Designing a minibinder against ClpS

How can a small helical protein grip a surface that mixes greasy and polar chemistry? This site on the ATP-dependent Clp protease adapter protein ClpS, from Oscillatoriales, sets methionines, valines and a proline among amides, acids and a histidine, mostly on helices beside a loop. Burying the greasy groups is favorable, but polar groups that lose water need new partners.

Target: MSVETIEKRSTVRKIAPRYRVLLHNDDFNSMEYVVQTLMHTVPSLTQPQAVNIMMEAHTNGLAVVIICAQEHAEFYSETLNNHGLISTIEPDE

Starting binder, 66 residues: DSGSSSSAAAEKMHKEMIELLEFLKSQSEGDKAKAFESLIERLKKADASDPEEYKRVMREMQRILQ

Predicted structure:
Amino acid sequence: MSVETIEKRSTVRKIAPRYRVLLHNDDFNSMEYVVQTLMHTVPSLTQPQAVNIMMEAHTNGLAVVIICAQEHAEFYSETLNNHGLISTIEPDE
Amino acid sequence: DSGSSSSAAAEKMHKEMIELLEFLKSQSEGDKAKAFESLIERLKKADASDPEEYKRVMREMQRILQ
Repeated sequence: MSVETIEKRSTVRKIAPRYRVLLHNDDFNSMEYVVQTLMHTVPSLTQPQAVNIMMEAHTNGLAVVIICAQEHAEFYSETLNNHGLISTIEPDE
Repeated sequence: DSGSSSSAAAEKMHKEMIELLEFLKSQSEGDKAKAFESLIERLKKADASDPEEYKRVMREMQRILQ
């Protein structure tokens, strides 16, 4: 009978594995295209939210689209880039 | 005199803002649609190179969407 059950929580650093999906300013795509692409990519966004995100990126150079789990953030950002927008992700401290 | 200018970028932005507002109007009804229509008419009359008027239009658009 072997007993090596000295298992404890191996890690404790992943308190909140959340990431910000960022949209950067874009001079090539129309404002309407940006808004519609945001809504298509991130279904939880409403039209007012998508317009506000687009305007923030335009005004400040950068906007937060959504904060979510890393896998979703990677998917959203990749999808935005596939549609010609400029998107990155970063940890949500 | 050579009349080349950077106002082409301002005219592009002006046109794109009008297009966005017309889209938002088309997705709206009642008072919101009327507010967007008024804002579109204001923007069409504005000097495309006036950055303060552009900022005011953007602020009003956000207010209508709230």

All structures and effects on binding here are computed predictions, not measurements. Substitutions are in the binder, which meets ClpS through helix 1 (including positions 12 to 24) and helix 3 (54 to 65). Each mutant is made from the running best and compared with it.

In helix 1, M13 rests on target H58, and F23 on target E32 and Q36. Is predicted binding better after M13N and F23N, or not?

Result: Not. It's worse. N13 only grazes the target, while N23 hydrogen-bonds to target E32 but leaves Q36. That bond may not repay the loss of a broad ring.

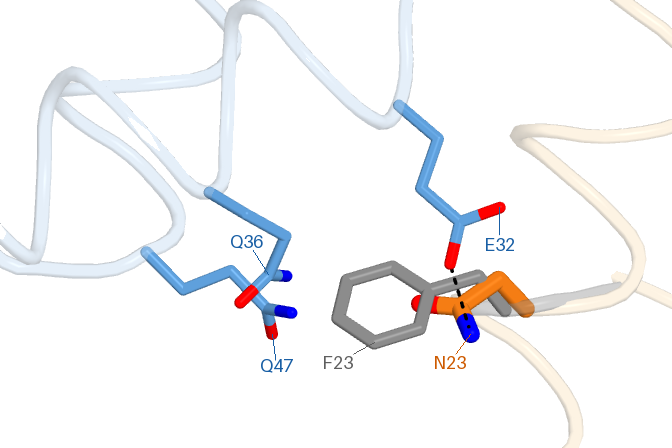
F23N near target E32, Q36 and Q47, with the old side chain gray, the new one orange and target residues blue. These views use one predicted model apiece and draw its polar contacts as dashes; the discussion ignores those that don't recur across predictions.

E19 brushes target E32, and L65 sits against target P48 and V51. Are E19D and L65Y together enhancing, neutral or detrimental for modelled affinity?

Result: Strongly detrimental. D19 remains marginal. Y65 keeps target P48 and hydrogen-bonds to Q47 but gives up V51, suggesting that leucine fits this nonpolar patch better.

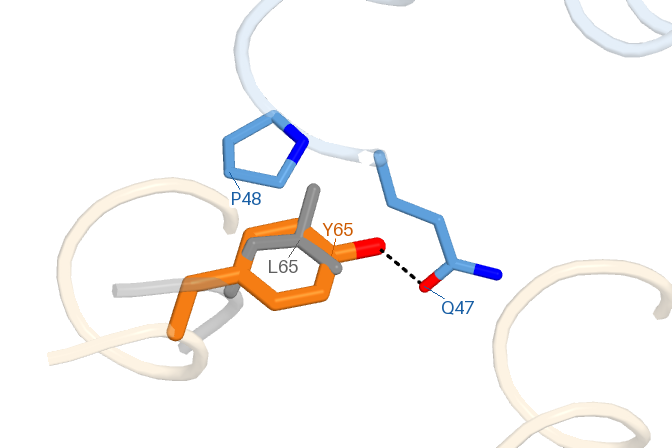
L65Y near target Q47 and P48, with the old binder laid onto the new pose.

L24 touches target Q47, and M61 covers target V51 and M55. If the budget covers only predicted improvements, does L24Q with M61F qualify?

Result: It doesn't; predicted binding drops sharply. The binder has no reliable placement, so either the added polarity or the rigid ring could be responsible.

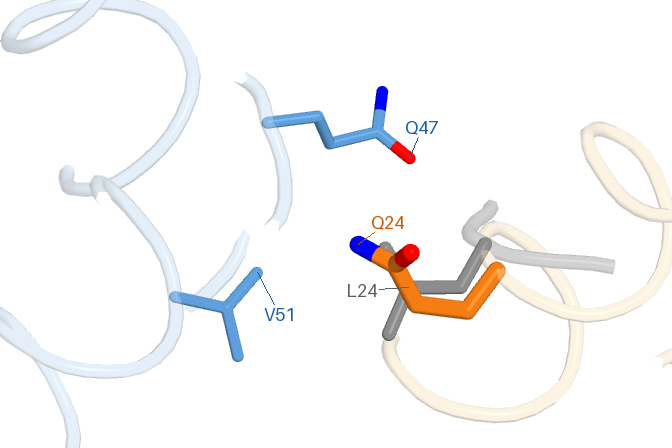
L24Q near target Q47 and V51.

L20 lies against target M31, and F23 against target E32 and Q36. Is L20D with F23N an upgrade over the running best?

Result: No, it's a large predicted downgrade, with no trustworthy pose. F23N did less harm alongside M13N, which casts suspicion on burying aspartate's charge against methionine.

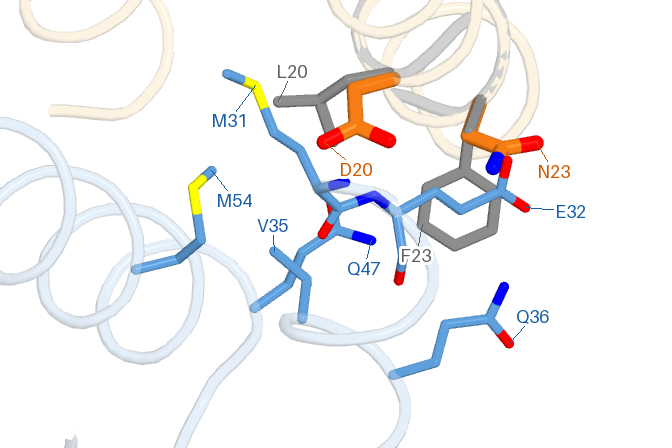
L20D and F23N near target M31, E32 and Q36, with the mutant laid onto the earlier pose.

E16 contacts target S30, and M58 leans on target M55. What is the expected effect of E16K and M58V on binding?

Result: Expected to have little effect. K16 hydrogen-bonds to the backbone of target D27 and N29, and V58 still reaches M55, but binder Y54 loses its bond to target H58. Gains and losses may cancel. The starting design remains the running best.

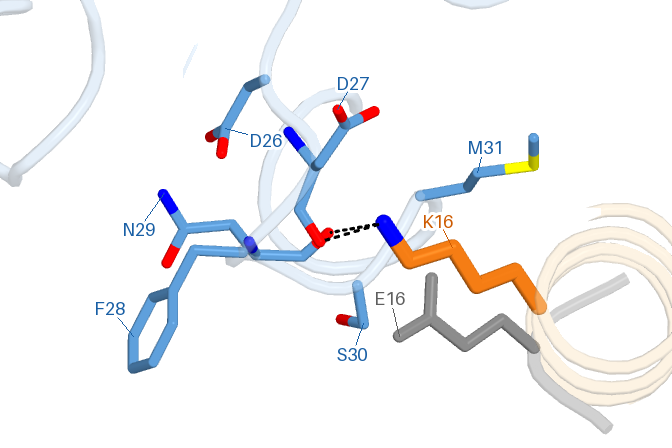
E16K beside the target stretch from D26 to M31.

L20 and M58 rest on target M31 and M55, respectively. Is predicted binding better after L20I and M58V?

Result: No, it's far worse. Both contacts survive, so they don't explain the drop. Both new residues branch near the backbone, which helices tend to tolerate less well.

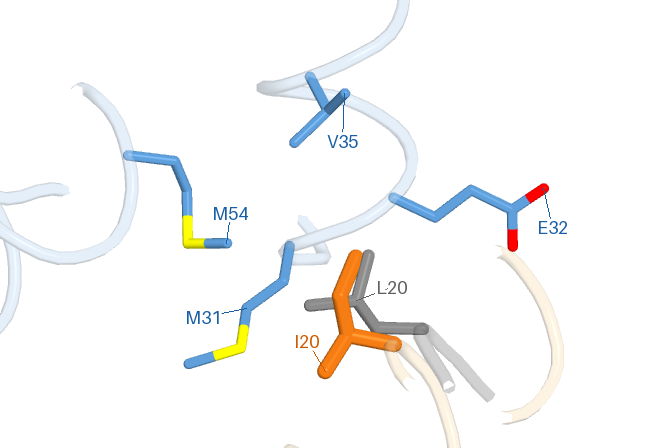
L20I near target M31, E32, V35 and M54.

L20 meets target M31, and L24 meets target Q47. How should the modelled effect of L20K with L24I be classified?

Result: Strongly detrimental. The binding geometry becomes uncertain. As with aspartate, a charge at position 20 is a plausible cause, though I24 may contribute.

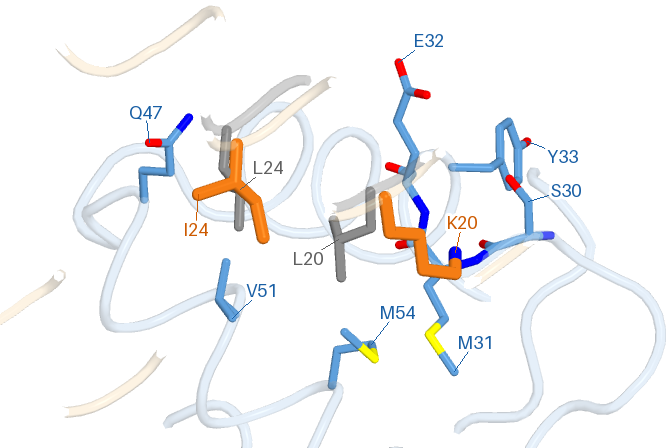
L20K and L24I near target M31, Q47 and V51, with the mutant laid onto the earlier pose.

F23 spans target E32 and Q36, while L24 touches target Q47. Does F23W with L24Y earn a place in a budget reserved for improvements?

Result: It doesn't; predicted binding falls steeply. No convincing pose emerges. Enlarging two neighbors at once may crowd the interface.

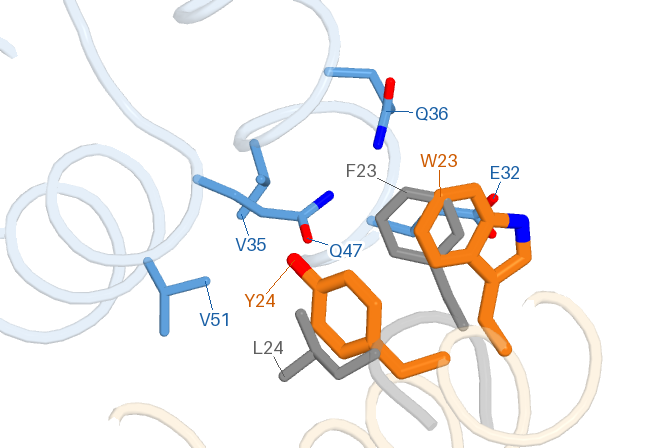
F23W and L24Y near target E32, V35, Q36, Q47 and V51.

Q62 skims target N52 and M55, and L65 covers target P48 and V51. Is Q62F with L65K an upgrade?

Result: No, it's a large predicted downgrade, and the binder's placement is doubtful. Lysine probably suits the nonpolar patch poorly, and the ring at 62 may also interfere.

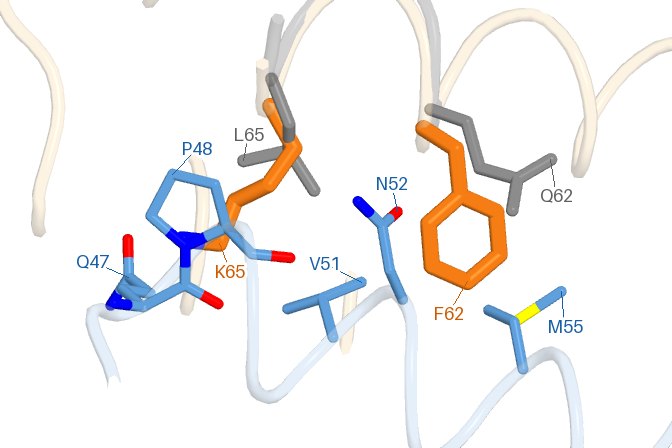
L65K and Q62F near target P48, V51, N52 and M55, with the mutant laid onto the earlier pose.

F23 lies across target E32 and Q36, and Q62 has only glancing contacts. In short, what should F23L and Q62L do?

Result: They are expected to diminish binding. L23 keeps both partners, L62 grazes target V51 and N52, and binder Q27 gains a hydrogen bond to target Q47. These contacts don't explain the loss, though leucine offers less surface than a ring.

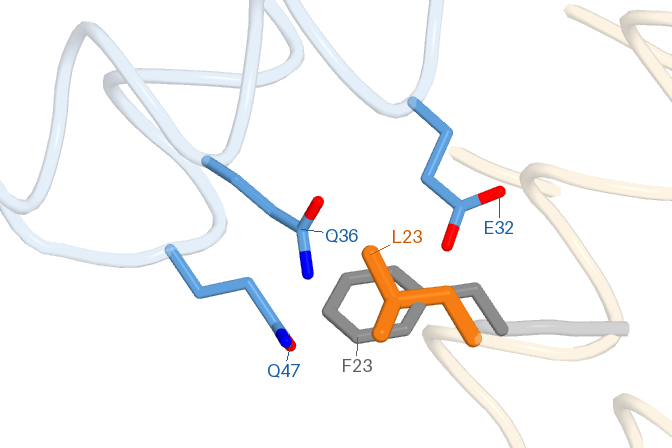
F23L near target E32, Q36 and Q47.

M17 presses on target M31, and F23 on target E32 and Q36. Is predicted binding better after M17F and F23W, or not?

Result: Better, yes, and this becomes the running best. F17 keeps target M31, while W23 adds V35 to its partners. Larger rings likely bury more nonpolar surface, though the credit can't be divided. Since W23 is accommodated here, L24Y looks the likelier problem in their earlier pairing.

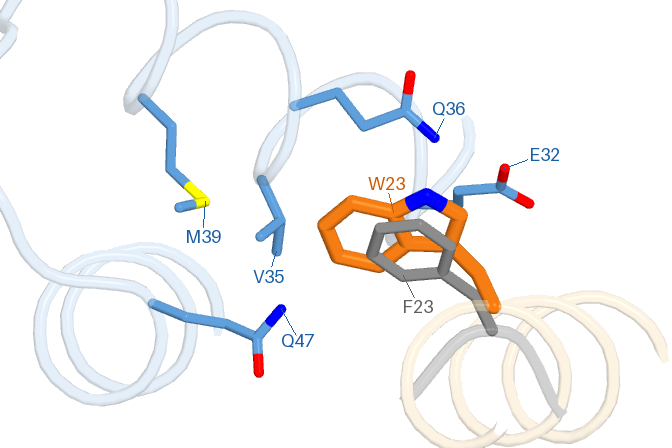
F23W near target E32, V35, Q36, M39 and Q47.

In the new running best, E16 contacts target S30, and Q62 hydrogen-bonds to target N52. Are E16K and Q62M enhancing, neutral or detrimental?

Result: Enhancing, by prediction, and both carry forward. K16 bonds to the backbone of target D27 and N29 and lies along M31. M62 nestles against target P48, V51 and N52. Binder L20 gains target M54, while L24 loses a contact with V51. Lysine can donate hydrogen bonds to backbone carbonyls, and methionine can bend to fit. Either may drive the gain, although E16K brought no net benefit with M58V.

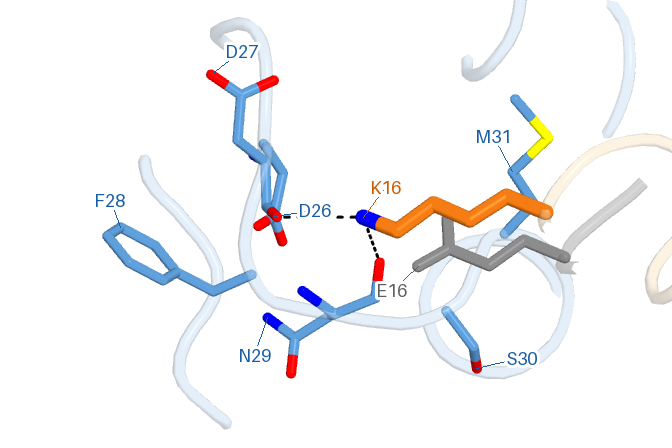
E16K beside target D26, D27, F28, N29, S30 and M31.

M13 now touches target M31 and H58, while Q66, in the terminal loop, has no lasting contact. With funds only for improvements, does M13S with Q66N qualify?

Result: It qualifies; predicted binding goes up, and both join the running best. S13 and N66 only brush the target, but binder Y54 bonds to target H58 and binder M58 reaches target T59. A smaller residue at 13 may let helix 3 settle, although M13N gave no gain when paired with F23N.

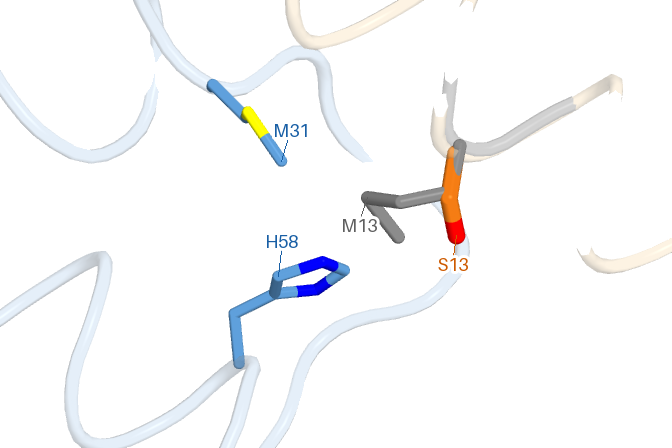
M13S near target M31 and H58.

L24 touches target Q47, and M62 covers target P48, V51 and N52. Is L24A with M62L an upgrade over the running best?

Result: No, it's a large predicted downgrade. A24 loses steady contact, and L62 misses target N52. Binder K12 and Y54 lose their bonds to target D27 and H58, and binder M58 leaves T59. Shorter side chains may unsettle the whole interface.

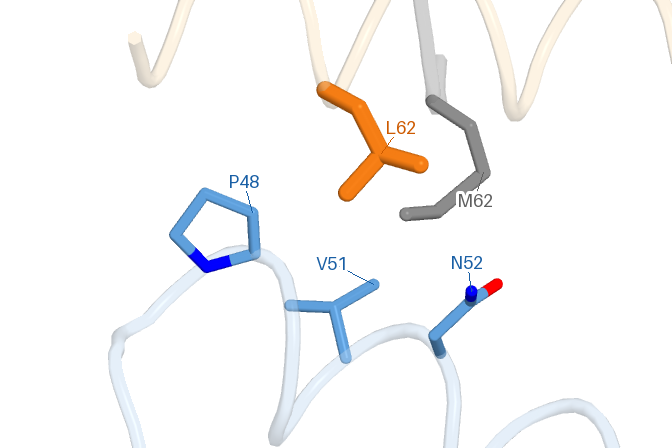
M62L near target P48, V51 and N52.

M61 bridges target V51 and M55, beside M62 on target P48, V51 and N52. What is the expected effect of M61L and M62Y?

Result: Expected to diminish binding greatly. L61 keeps only target V51, Y62 keeps only N52, and binder M58 slips off target T59. Methionine's unbranched reach seems hard to replace here.

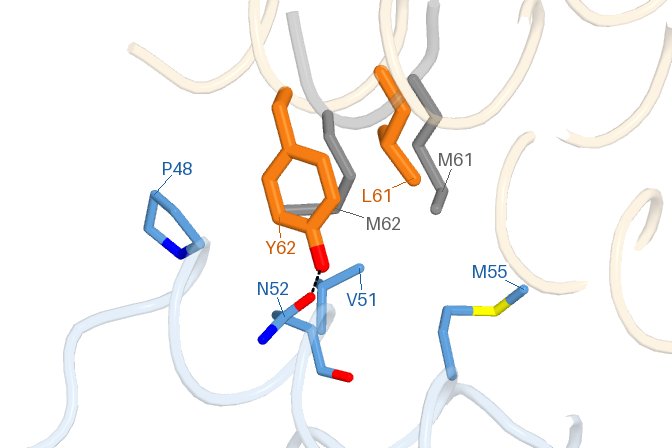
M62Y and M61L near target P48, V51, N52 and M55.

E19 grazes target E32, and L20 fits against target M31, E32 and M54. Is predicted binding better after E19L and L20I?

Result: No, it's far worse. L19 stays peripheral, and I20 loses target M54. Binder F17 gains target H58, but the K12 and Y54 hydrogen bonds and the contact with target T59 disappear. Both mutants carrying L20I fare badly, suggesting that shape matters here as well as greasiness.

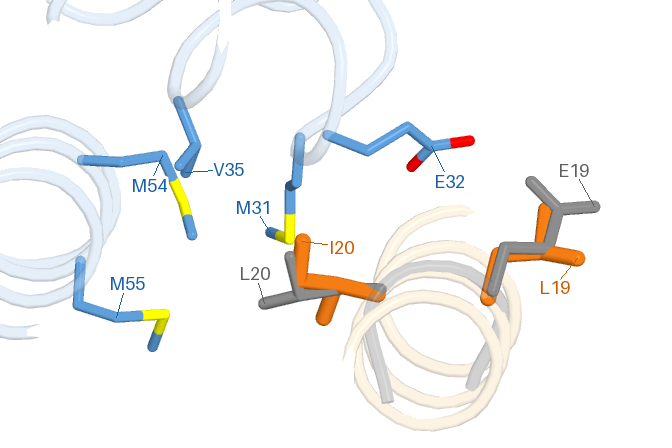
L20I and E19L near target M31, E32, V35, M54 and M55.

The best design overall carries M13S, E16K, M17F, F23W, Q62M and Q66N. It has a confidently modelled interface and is predicted to bind far better than the start.

Final binder: DSGSSSSAAAEKSHKKFIELLEWLKSQSEGDKAKAFESLIERLKKADASDPEEYKRVMREMMRILN

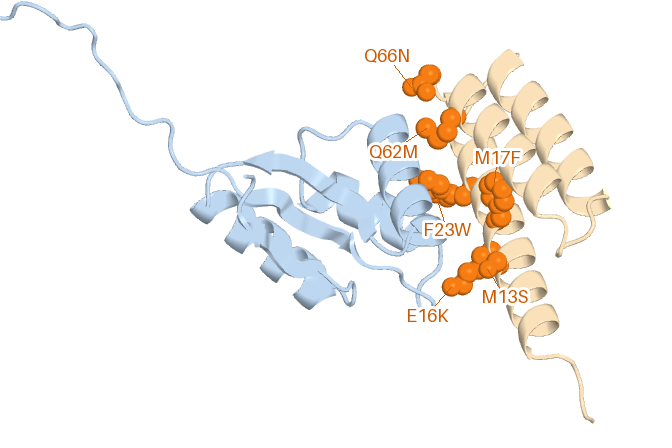
The final complex, with the target pale blue, the binder pale orange and side chains that differ from the start as orange spheres.

What does this target want? On helix 1, the predictions favor an aromatic at 17 against target M31 and M55, leucine at 20 against M31, E32 and M54, tryptophan at 23 across E32, V35 and Q36, and leucine at 24 by Q47. On helix 3, they favor flexible methionines at 58, 61 and 62 and leucine at 65, together covering target P48, V51, N52, M55 and T59. Hydrogen bonds frame this core, from binder K12 and K16 to the target's loop backbone and from binder Y54 to target H58. Position 13 can be small.

Because substitutions came in pairs, each preference is an inference. The predictions argue against charge at 20 or 65, isoleucine at 20, smaller residues at 23, replacing L24, rings at 61 or 62, and trading nonpolar packing at 23 or 65 for a single hydrogen bond.